Researcher: This site mixes greasy and aromatic side chains with polar groups and exposed backbone, so a binder has to cover the former without stranding the latter. The target is the UPF0102 protein TPSD3_11435 from Gammaproteobacteria, or possibly one domain of it.

Target sequence: MPSSASQQQLGRWAEDTARRHLCAQGLTWLCSNYRCRFGEIDLIMQQGEVIVLVEVRYRKNTHYGGAAVSIDARKQQRLLHTASHYLQHHPELADCTCRFDAVLLEGDLHSPQLDWVIDAFQAS

Starting minibinder, 89 residues: SRREREEKLLRYLQDAERILEKALETGDFYGAQGAMNVVRYRLRNAPRPLVRLGKEILKALKKEDREKIREFIEELRREIEKARRRLRR

Here is the predicted structure of the unmutated complex.
């Protein structure tokens, strides 16, 4: 993985790394970078009858730690509208429920630390 | 513990009620559907009638059926009171 990669290349690497990890955990990949008029979702995965919507973050330096996986209320609203848009356009998934997960990748690109936070919205 | 599961159930029922009230107040049935799908995930292991209620609520949100949504708000309020009584033991 390039150590001098552009922000776009780092974002793609992070999403691919998260996708591979989640697939290894048994989730099925459905879509990357789903965009609509309300916003964007980095990864959409499926676990049984649950549609798992994933926010992916990468930090080279770990100055902020795991608290950075929190998603503010305005971002949450955009994610909810975007999720509704996706499901409306995929009626075969109509019976599924949804959850939002976060994946944080930290540290060195060659051996990053990965933190997968299940059901990250208002987790407490 | 059984008490902890009951406290979570109460919270999720309250979340559902608030989602429906906000939908009626703001007209944002689209955002409400997303939020309700998250609550449905959290209620996935609730008693069967409550799982079914969540599915019916989602149908009403998709149809923007305000009368039905008001009926579901009242049903949720009854379920919330039942849960509160169980916790006061």

Modeller: All the structures and outcomes here are computed, and none has been confirmed by experiment. The binder meets the target mainly through its second helix. Each mutant is compared with the parent sequence, the best design up to that point.

Researcher: With asparagine in place of Tyr41 and glutamate in place of Arg42, both on that helix, does binding drop?

Modeller: Yes, it is predicted to drop sharply. Tyr41 lies against the target's Val50, Cys98, Arg99 and Asp119, whereas asparagine reaches only Thr97 and Cys98. Arg42 forms a salt bridge with the target's Asp119 and a hydrogen bond to the Phe121 backbone. Glutamate keeps neither, plausibly because Asp119 repels it.

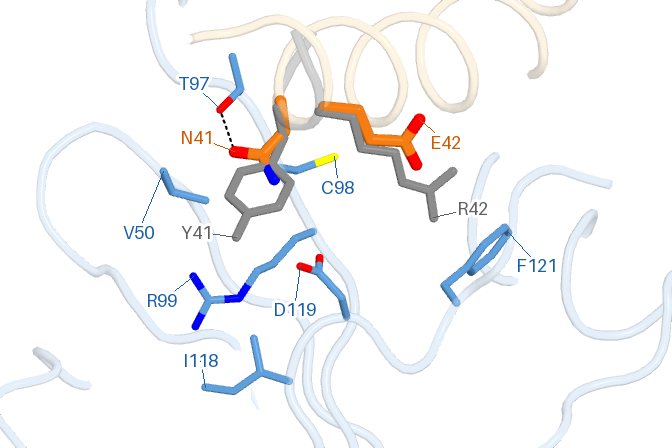
Asparagine 41 and glutamate 42 near the target's Thr97 and Asp119, with old side chains gray, new ones orange and target residues blue. Dashes in these pictures mark polar contacts in a single prediction; the discussion ignores those that don't recur across predictions.

Researcher: Is asparagine in place of Arg40, with methionine in place of Arg42, favourable or unfavourable?

Modeller: Strongly unfavourable in the prediction, which finds no reliable binding position. Arg40 normally hydrogen-bonds to the target's backbone at Asp95 and Cys96 and rests against Thr97. Neither replacement offers arginine's long, charged hydrogen-bond donor.

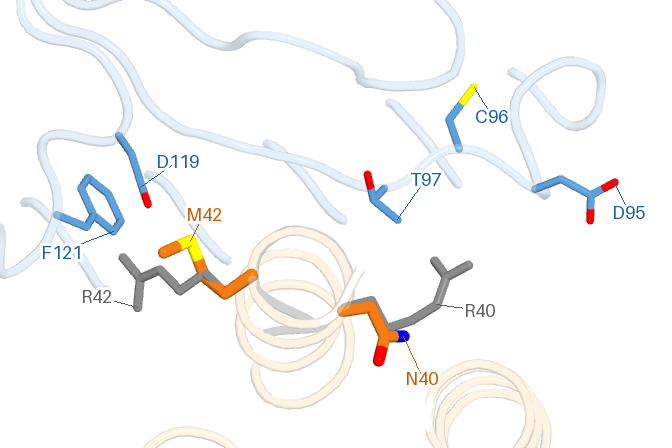
Asparagine 40 and methionine 42, laid onto the parent's pose near the target's Asp95, Cys96 and Asp119.

Researcher: Does asparagine in place of Asp28, with leucine in place of Asn37, retain, exceed or fall short of the parent's binding?

Modeller: It is predicted to fall far short. Loop residue 28 still hydrogen-bonds to the target's His81 but stops packing against it. Leucine keeps the backbone bond to the target's Cys98 and adds contact with Leu87, while the binder's Gln33 gains a bond to Gln88. These contacts don't explain so large a loss.

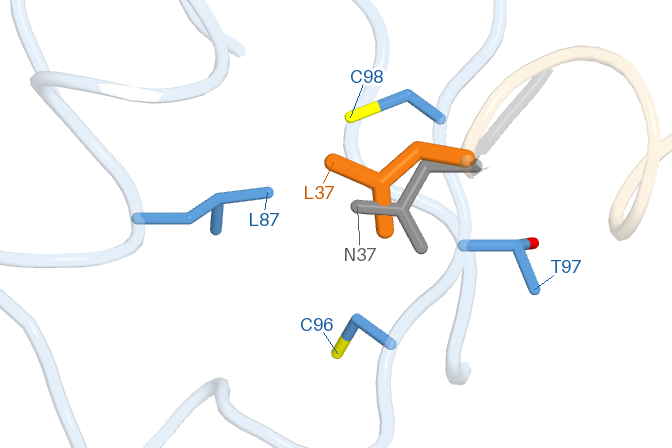
Leucine 37 beside the target's Leu87 and Cys98.

Researcher: How would lysine in place of Gln33 and glutamine in place of Val38 change the interaction?

Modeller: They would be expected to weaken it greatly. Position 33 only grazes the target either way. Val38 sits against the target's Phe100, and glutamine touches both Phe100 and Leu80, so a polar amide on a greasy patch may be the cost.

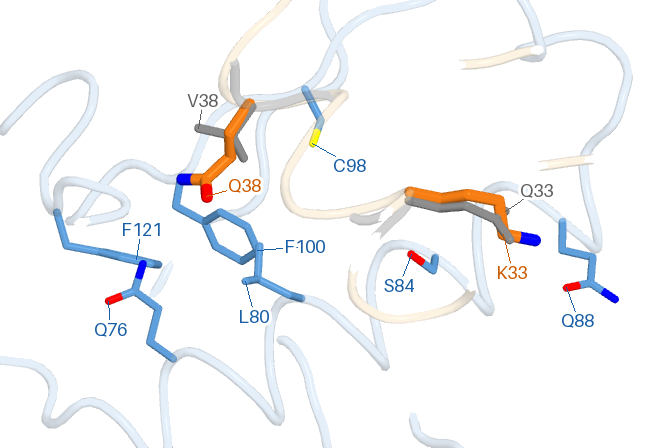
Lysine 33 and glutamine 38 with the target's Leu80, Ser84 and Phe100.

Researcher: Does methionine in place of Gly31, with aspartate in place of Tyr41, hurt binding?

Modeller: Yes, predicted binding suffers badly. Methionine settles against the target's Gln77, Leu80 and His81, where glycine has almost no contact. Aspartate, however, trades the tyrosine's broad packing for contact with the target's Thr97 alone.

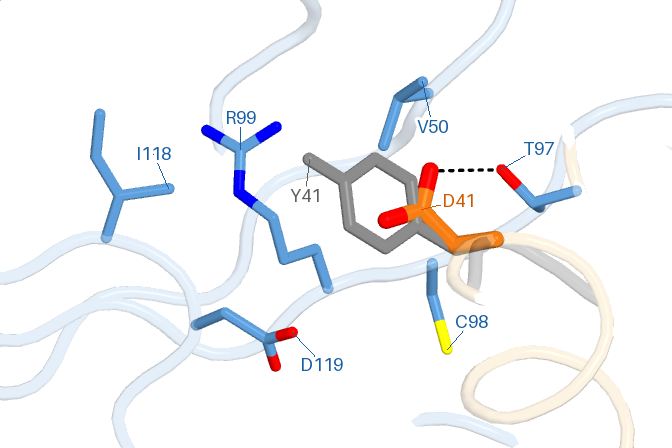
Aspartate 41 near the target's Val50, Thr97 and Arg99.

Researcher: With phenylalanine in place of Tyr30 and valine in place of Leu58, does binding drop?

Modeller: No, predicted binding climbs, and this becomes the parent sequence. The ring still nestles among the target's Phe38, His81, Ser84, His85 and Gln88, so the lost hydrogen bonds to His85 and Gln88 seem dispensable. The binder's Val38 also gains contact with the target's Cys98. Position 58, on the third helix, has no lasting target contact, but either mutation could contribute.

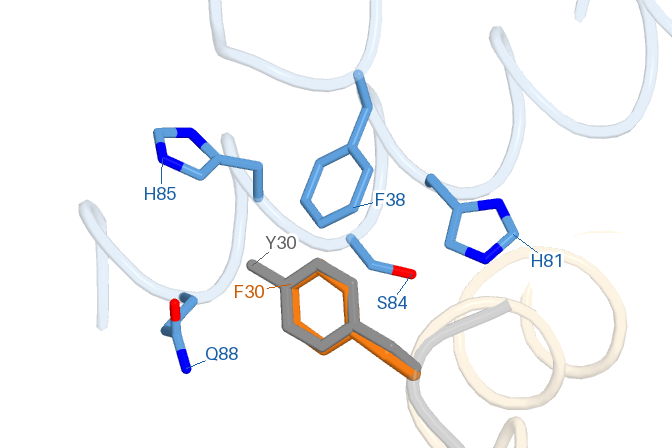
Phenylalanine 30 among the target's Phe38, His81, His85 and Gln88.

Researcher: Is tyrosine in place of Gly31, with glutamate in place of Tyr41, favourable?

Modeller: It is modelled as very unfavourable. The new tyrosine covers the same target residues as methionine does. Glutamate touches the target's Val50 and bonds to Thr97, but loses Arg99 and Asp119. Both mutants at 31 also put an acid at 41, so the value of filling position 31 stays unknown.

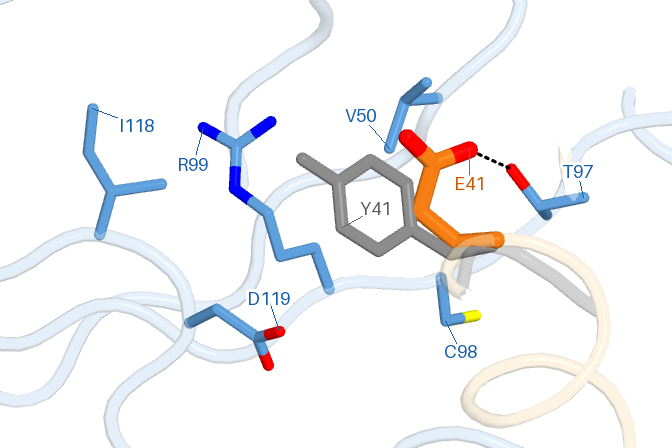
Glutamate 41 near the target's Val50, Thr97 and Asp119.

Researcher: How does valine in place of Gly34, with methionine in place of Leu53, compare with the parent?

Modeller: It exceeds the parent's predicted binding, and both mutations carry forward. Glycine offers just a backbone hydrogen bond to the target's Ser84. Valine instead fits against Leu80, Ala83, Ser84, Cys98 and Phe100, apparently filling a largely hydrophobic hollow. The binder's Asp28 gains a bond to the target's Gln77, and its Asn37 now touches Thr97. Position 53 makes no stable target contact, so valine is the likelier cause, though it is never tested alone.

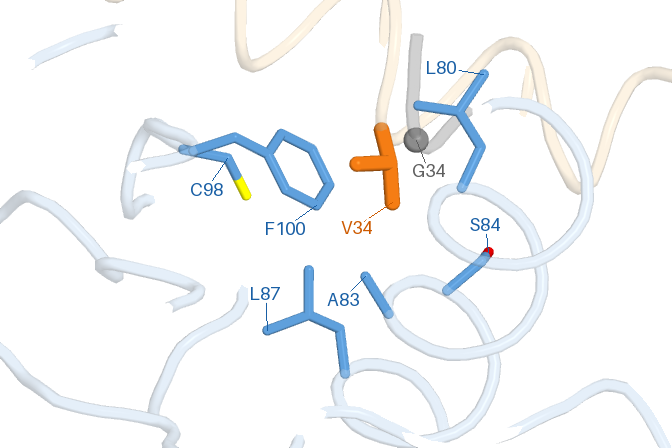
Valine 34 with the target's Leu80, Ala83, Cys98 and Phe100.

Researcher: What would arginine in place of Val38 and glutamine in place of Arg40 do to the interaction?

Modeller: They would weaken it severely, by prediction, leaving the binder's placement uncertain. A bulky charge probably suits the target's Cys98 and Phe100 poorly, and glutamine may be too short for Arg40's backbone bonds.

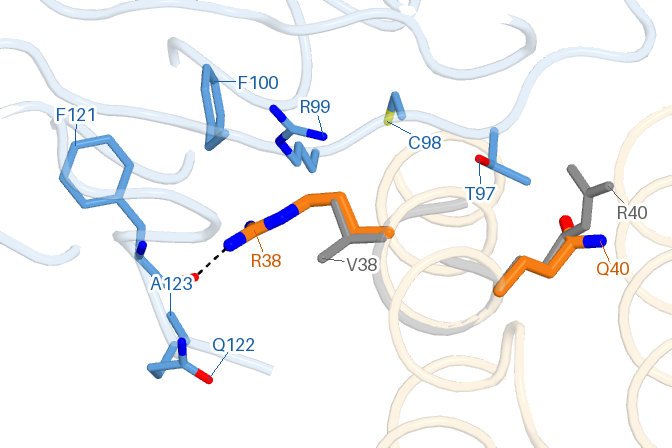
Arginine 38 and glutamine 40 near the target's Thr97, Cys98 and Phe100.

Researcher: Does threonine in place of Asp28, with tyrosine in place of Phe30, hurt?

Modeller: Yes, it lowers predicted binding. Threonine gives up Asp28's hydrogen bonds to the target's Gln77 and His81. Tyrosine keeps the ring's packing and bonds to the target's Gln88, but that doesn't rescue the pair.

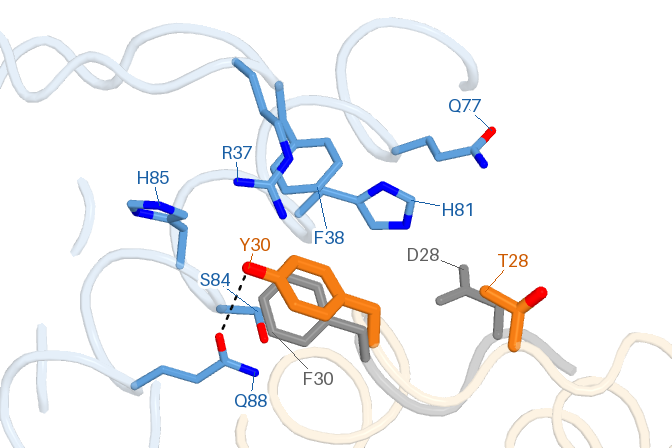
Threonine 28 and tyrosine 30 with the target's Gln77, His81 and Gln88.

Researcher: With threonine in place of Val38 and glutamate in place of Arg40, does binding drop?

Modeller: Yes, steeply in the model, and the binder shifts. Threonine leaves the target's Cys98 and Phe100 for Leu87, and the binder's Phe30 slips off Gln88. Glutamate holds no contact, as might be expected of a side chain that cannot donate hydrogen bonds to backbone carbonyls.

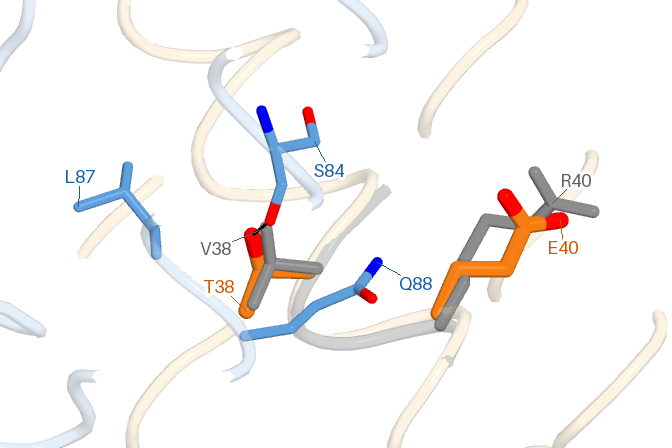
Threonine 38 and glutamate 40, with the old binder laid onto the new pose near the target's Ser84, Leu87 and Gln88.

Researcher: Is tyrosine in place of Phe30, with leucine in place of Val58, favourable or unfavourable?

Modeller: Restoring these starting residues is predicted to be highly unfavourable. Tyrosine regains its bonds to the target's His85 and Gln88 but stops packing against them. The binder's Arg18 picks up a bond to the target's Ser124, yet its Val34 loses Cys98 and its Arg40 loses its backbone bonds. The hydroxyl may unseat the helix, though position 58 could act indirectly.

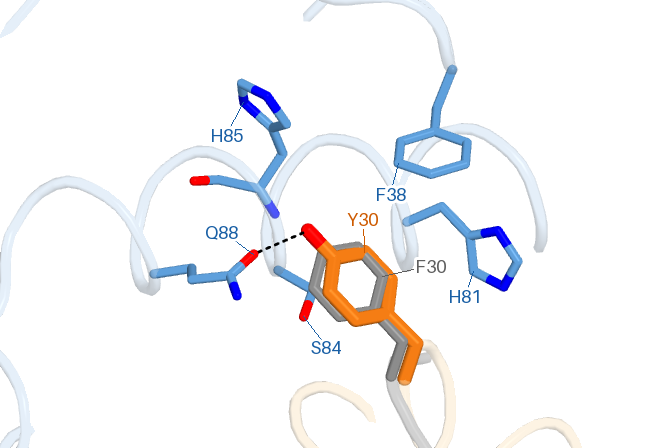
Tyrosine 30 among the target's Phe38, His81, His85 and Gln88.

Researcher: Does tyrosine in place of Arg40, with leucine in place of Arg42, retain the parent's binding?

Modeller: Its computed binding falls far short, with no trustworthy docking. Bulk alone apparently cannot replace the arginines' hydrogen bonds and salt bridge.

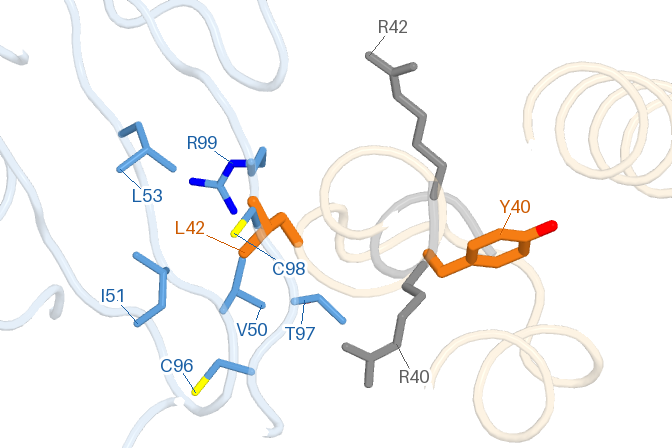
Tyrosine 40 and leucine 42, laid onto the parent's pose near the target's Val50, Thr97 and Arg99.

Researcher: How would serine in place of Phe30 and tyrosine in place of Lys62 change things?

Modeller: They would weaken the predicted interaction. Serine keeps the backbone bond to the target's Ser84 but none of the ring's packing, and the binder's Asp28 and Val34 let go of Gln77 and Cys98, respectively. Lys62 only brushes the target's Ala94, and tyrosine makes no steady contact, so the missing ring probably matters more.

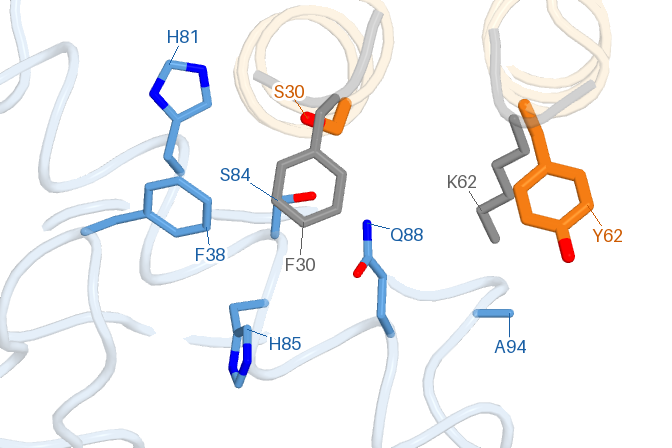
Serine 30 and tyrosine 62 with the target's His81, Ser84 and Ala94.

Researcher: Does glutamine in place of Phe30, with isoleucine in place of Arg42, hurt binding?

Modeller: Yes, heavily, according to a prediction that cannot settle on an arrangement. The mutant lacks both the ring and the partner for the target's Asp119, so their effects can't be separated.

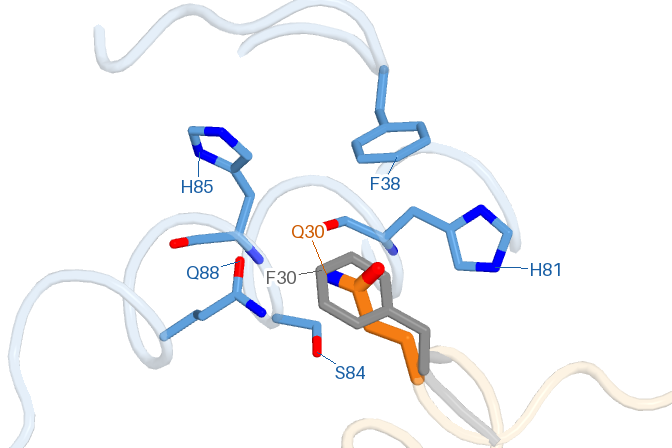
Glutamine 30, laid onto the parent's pose near the target's Phe38, His81 and His85.

Researcher: With lysine in place of Tyr41 and phenylalanine in place of Lys55, does binding drop?

Modeller: Yes, predicted binding plunges and the complex is poorly defined. Lys55 has no regular target contact, which points toward position 41. There, lysine would replace a ring lying on the target's Val50 and Arg99 with a positive charge that Arg99 may repel.

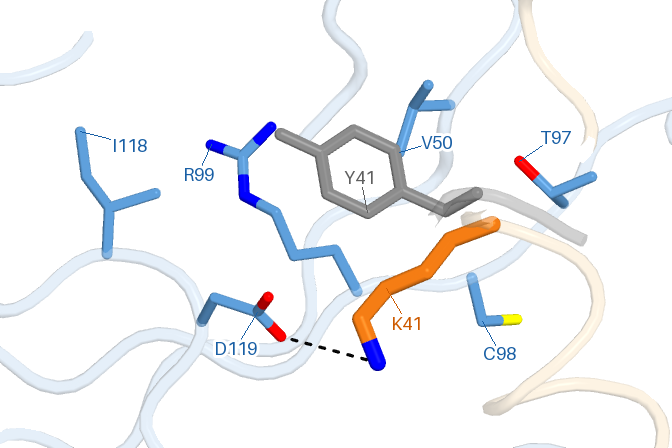
Lysine 41 near the target's Val50 and Arg99.

Researcher: Is glutamine in place of Tyr41, with asparagine in place of Arg42, favourable?

Modeller: It is computed to be very unfavourable, with no dependable binding mode. Neutral amides can hydrogen-bond, but supply neither tyrosine's broad face nor a charge for the target's Asp119.

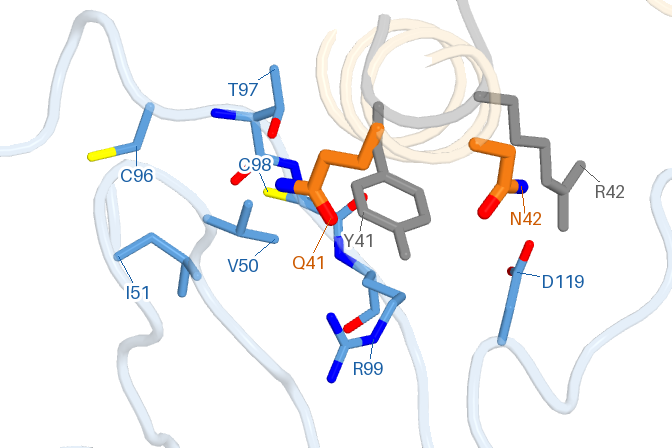
Glutamine 41 and asparagine 42, laid onto the parent's pose near the target's Val50, Arg99 and Asp119.

Researcher: Does phenylalanine in place of Arg40, with glutamine in place of Tyr41, match the parent?

Modeller: It falls far below in predicted binding, and its position is unresolved. A ring at 40 evidently doesn't make up for losing one at 41, and it cannot hydrogen-bond to the target's backbone as arginine does.

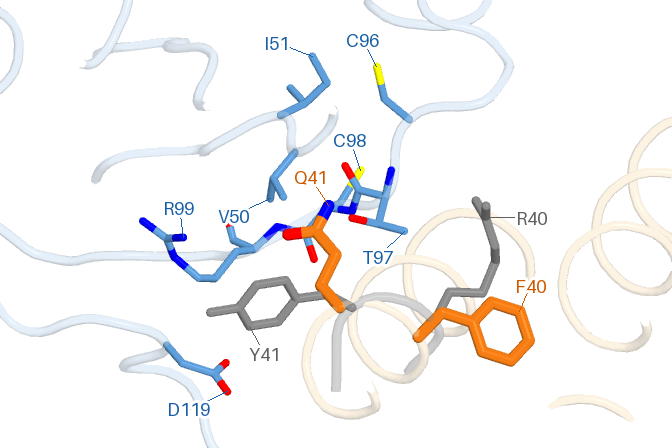
Phenylalanine 40 and glutamine 41, laid onto the parent's pose near the target's Cys96, Thr97 and Arg99.

Researcher: How would lysine in place of Phe30 and methionine in place of Arg42 change the interaction?

Modeller: They are expected to weaken it drastically, again without a credible placement. Lysine brings charge to a site that accommodates a ring, while methionine removes the charge that pairs with the target's Asp119.

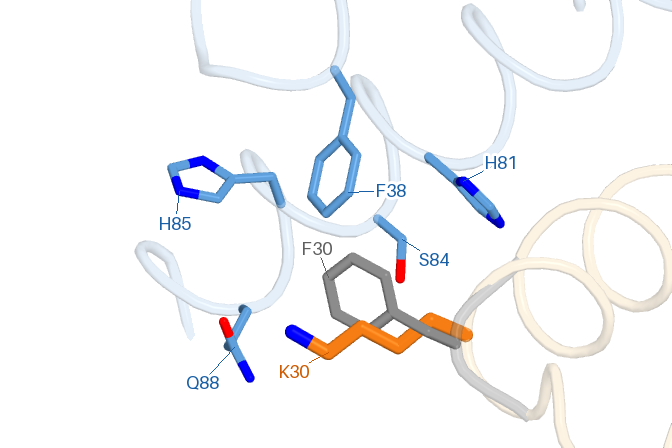
Lysine 30, laid onto the parent's pose near the target's Phe38, His81 and His85.

Researcher: Which design comes out best overall?

Modeller: The one carrying Phe30, Val34, Met53 and Val58. Its modelled interface is confident, and its predicted binding is far better than the starting design's.

Final sequence: SRREREEKLLRYLQDAERILEKALETGDFFGAQVAMNVVRYRLRNAPRPLVRMGKEIVKALKKEDREKIREFIEELRREIEKARRRLRR

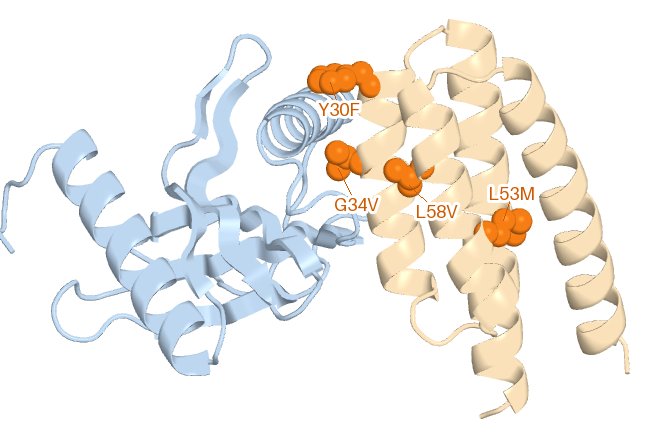
The final complex, with the target pale blue, the binder pale orange and side chains that differ from the start as orange spheres.

Researcher: So what does this target want from a binder?

Modeller: The predictions favour a helix with a hydrophobic middle and polar anchors at either end. Binder position 30 suits phenylalanine, set among the target's Phe38, His81 and His85. Positions 34 and 38 suit compact hydrophobic side chains such as valine, covering the target's Cys98 and Phe100, and position 41 suits tyrosine against Val50 and Arg99.

At one end, the binder's Asp28 bonds to the target's Gln77 and His81. At the other, its Arg40 holds the backbone of Asp95 and Cys96, and its Arg42 pairs with Asp119. Between them, the binder's Asn37 bonds backbone to backbone with Cys98.

Since the mutations come in pairs, each preference is an inference. Still, the predictions argue against polar or charged replacements at 30, 38 and 41, against giving up either arginine, and against trading close packing for extra hydrogen bonds.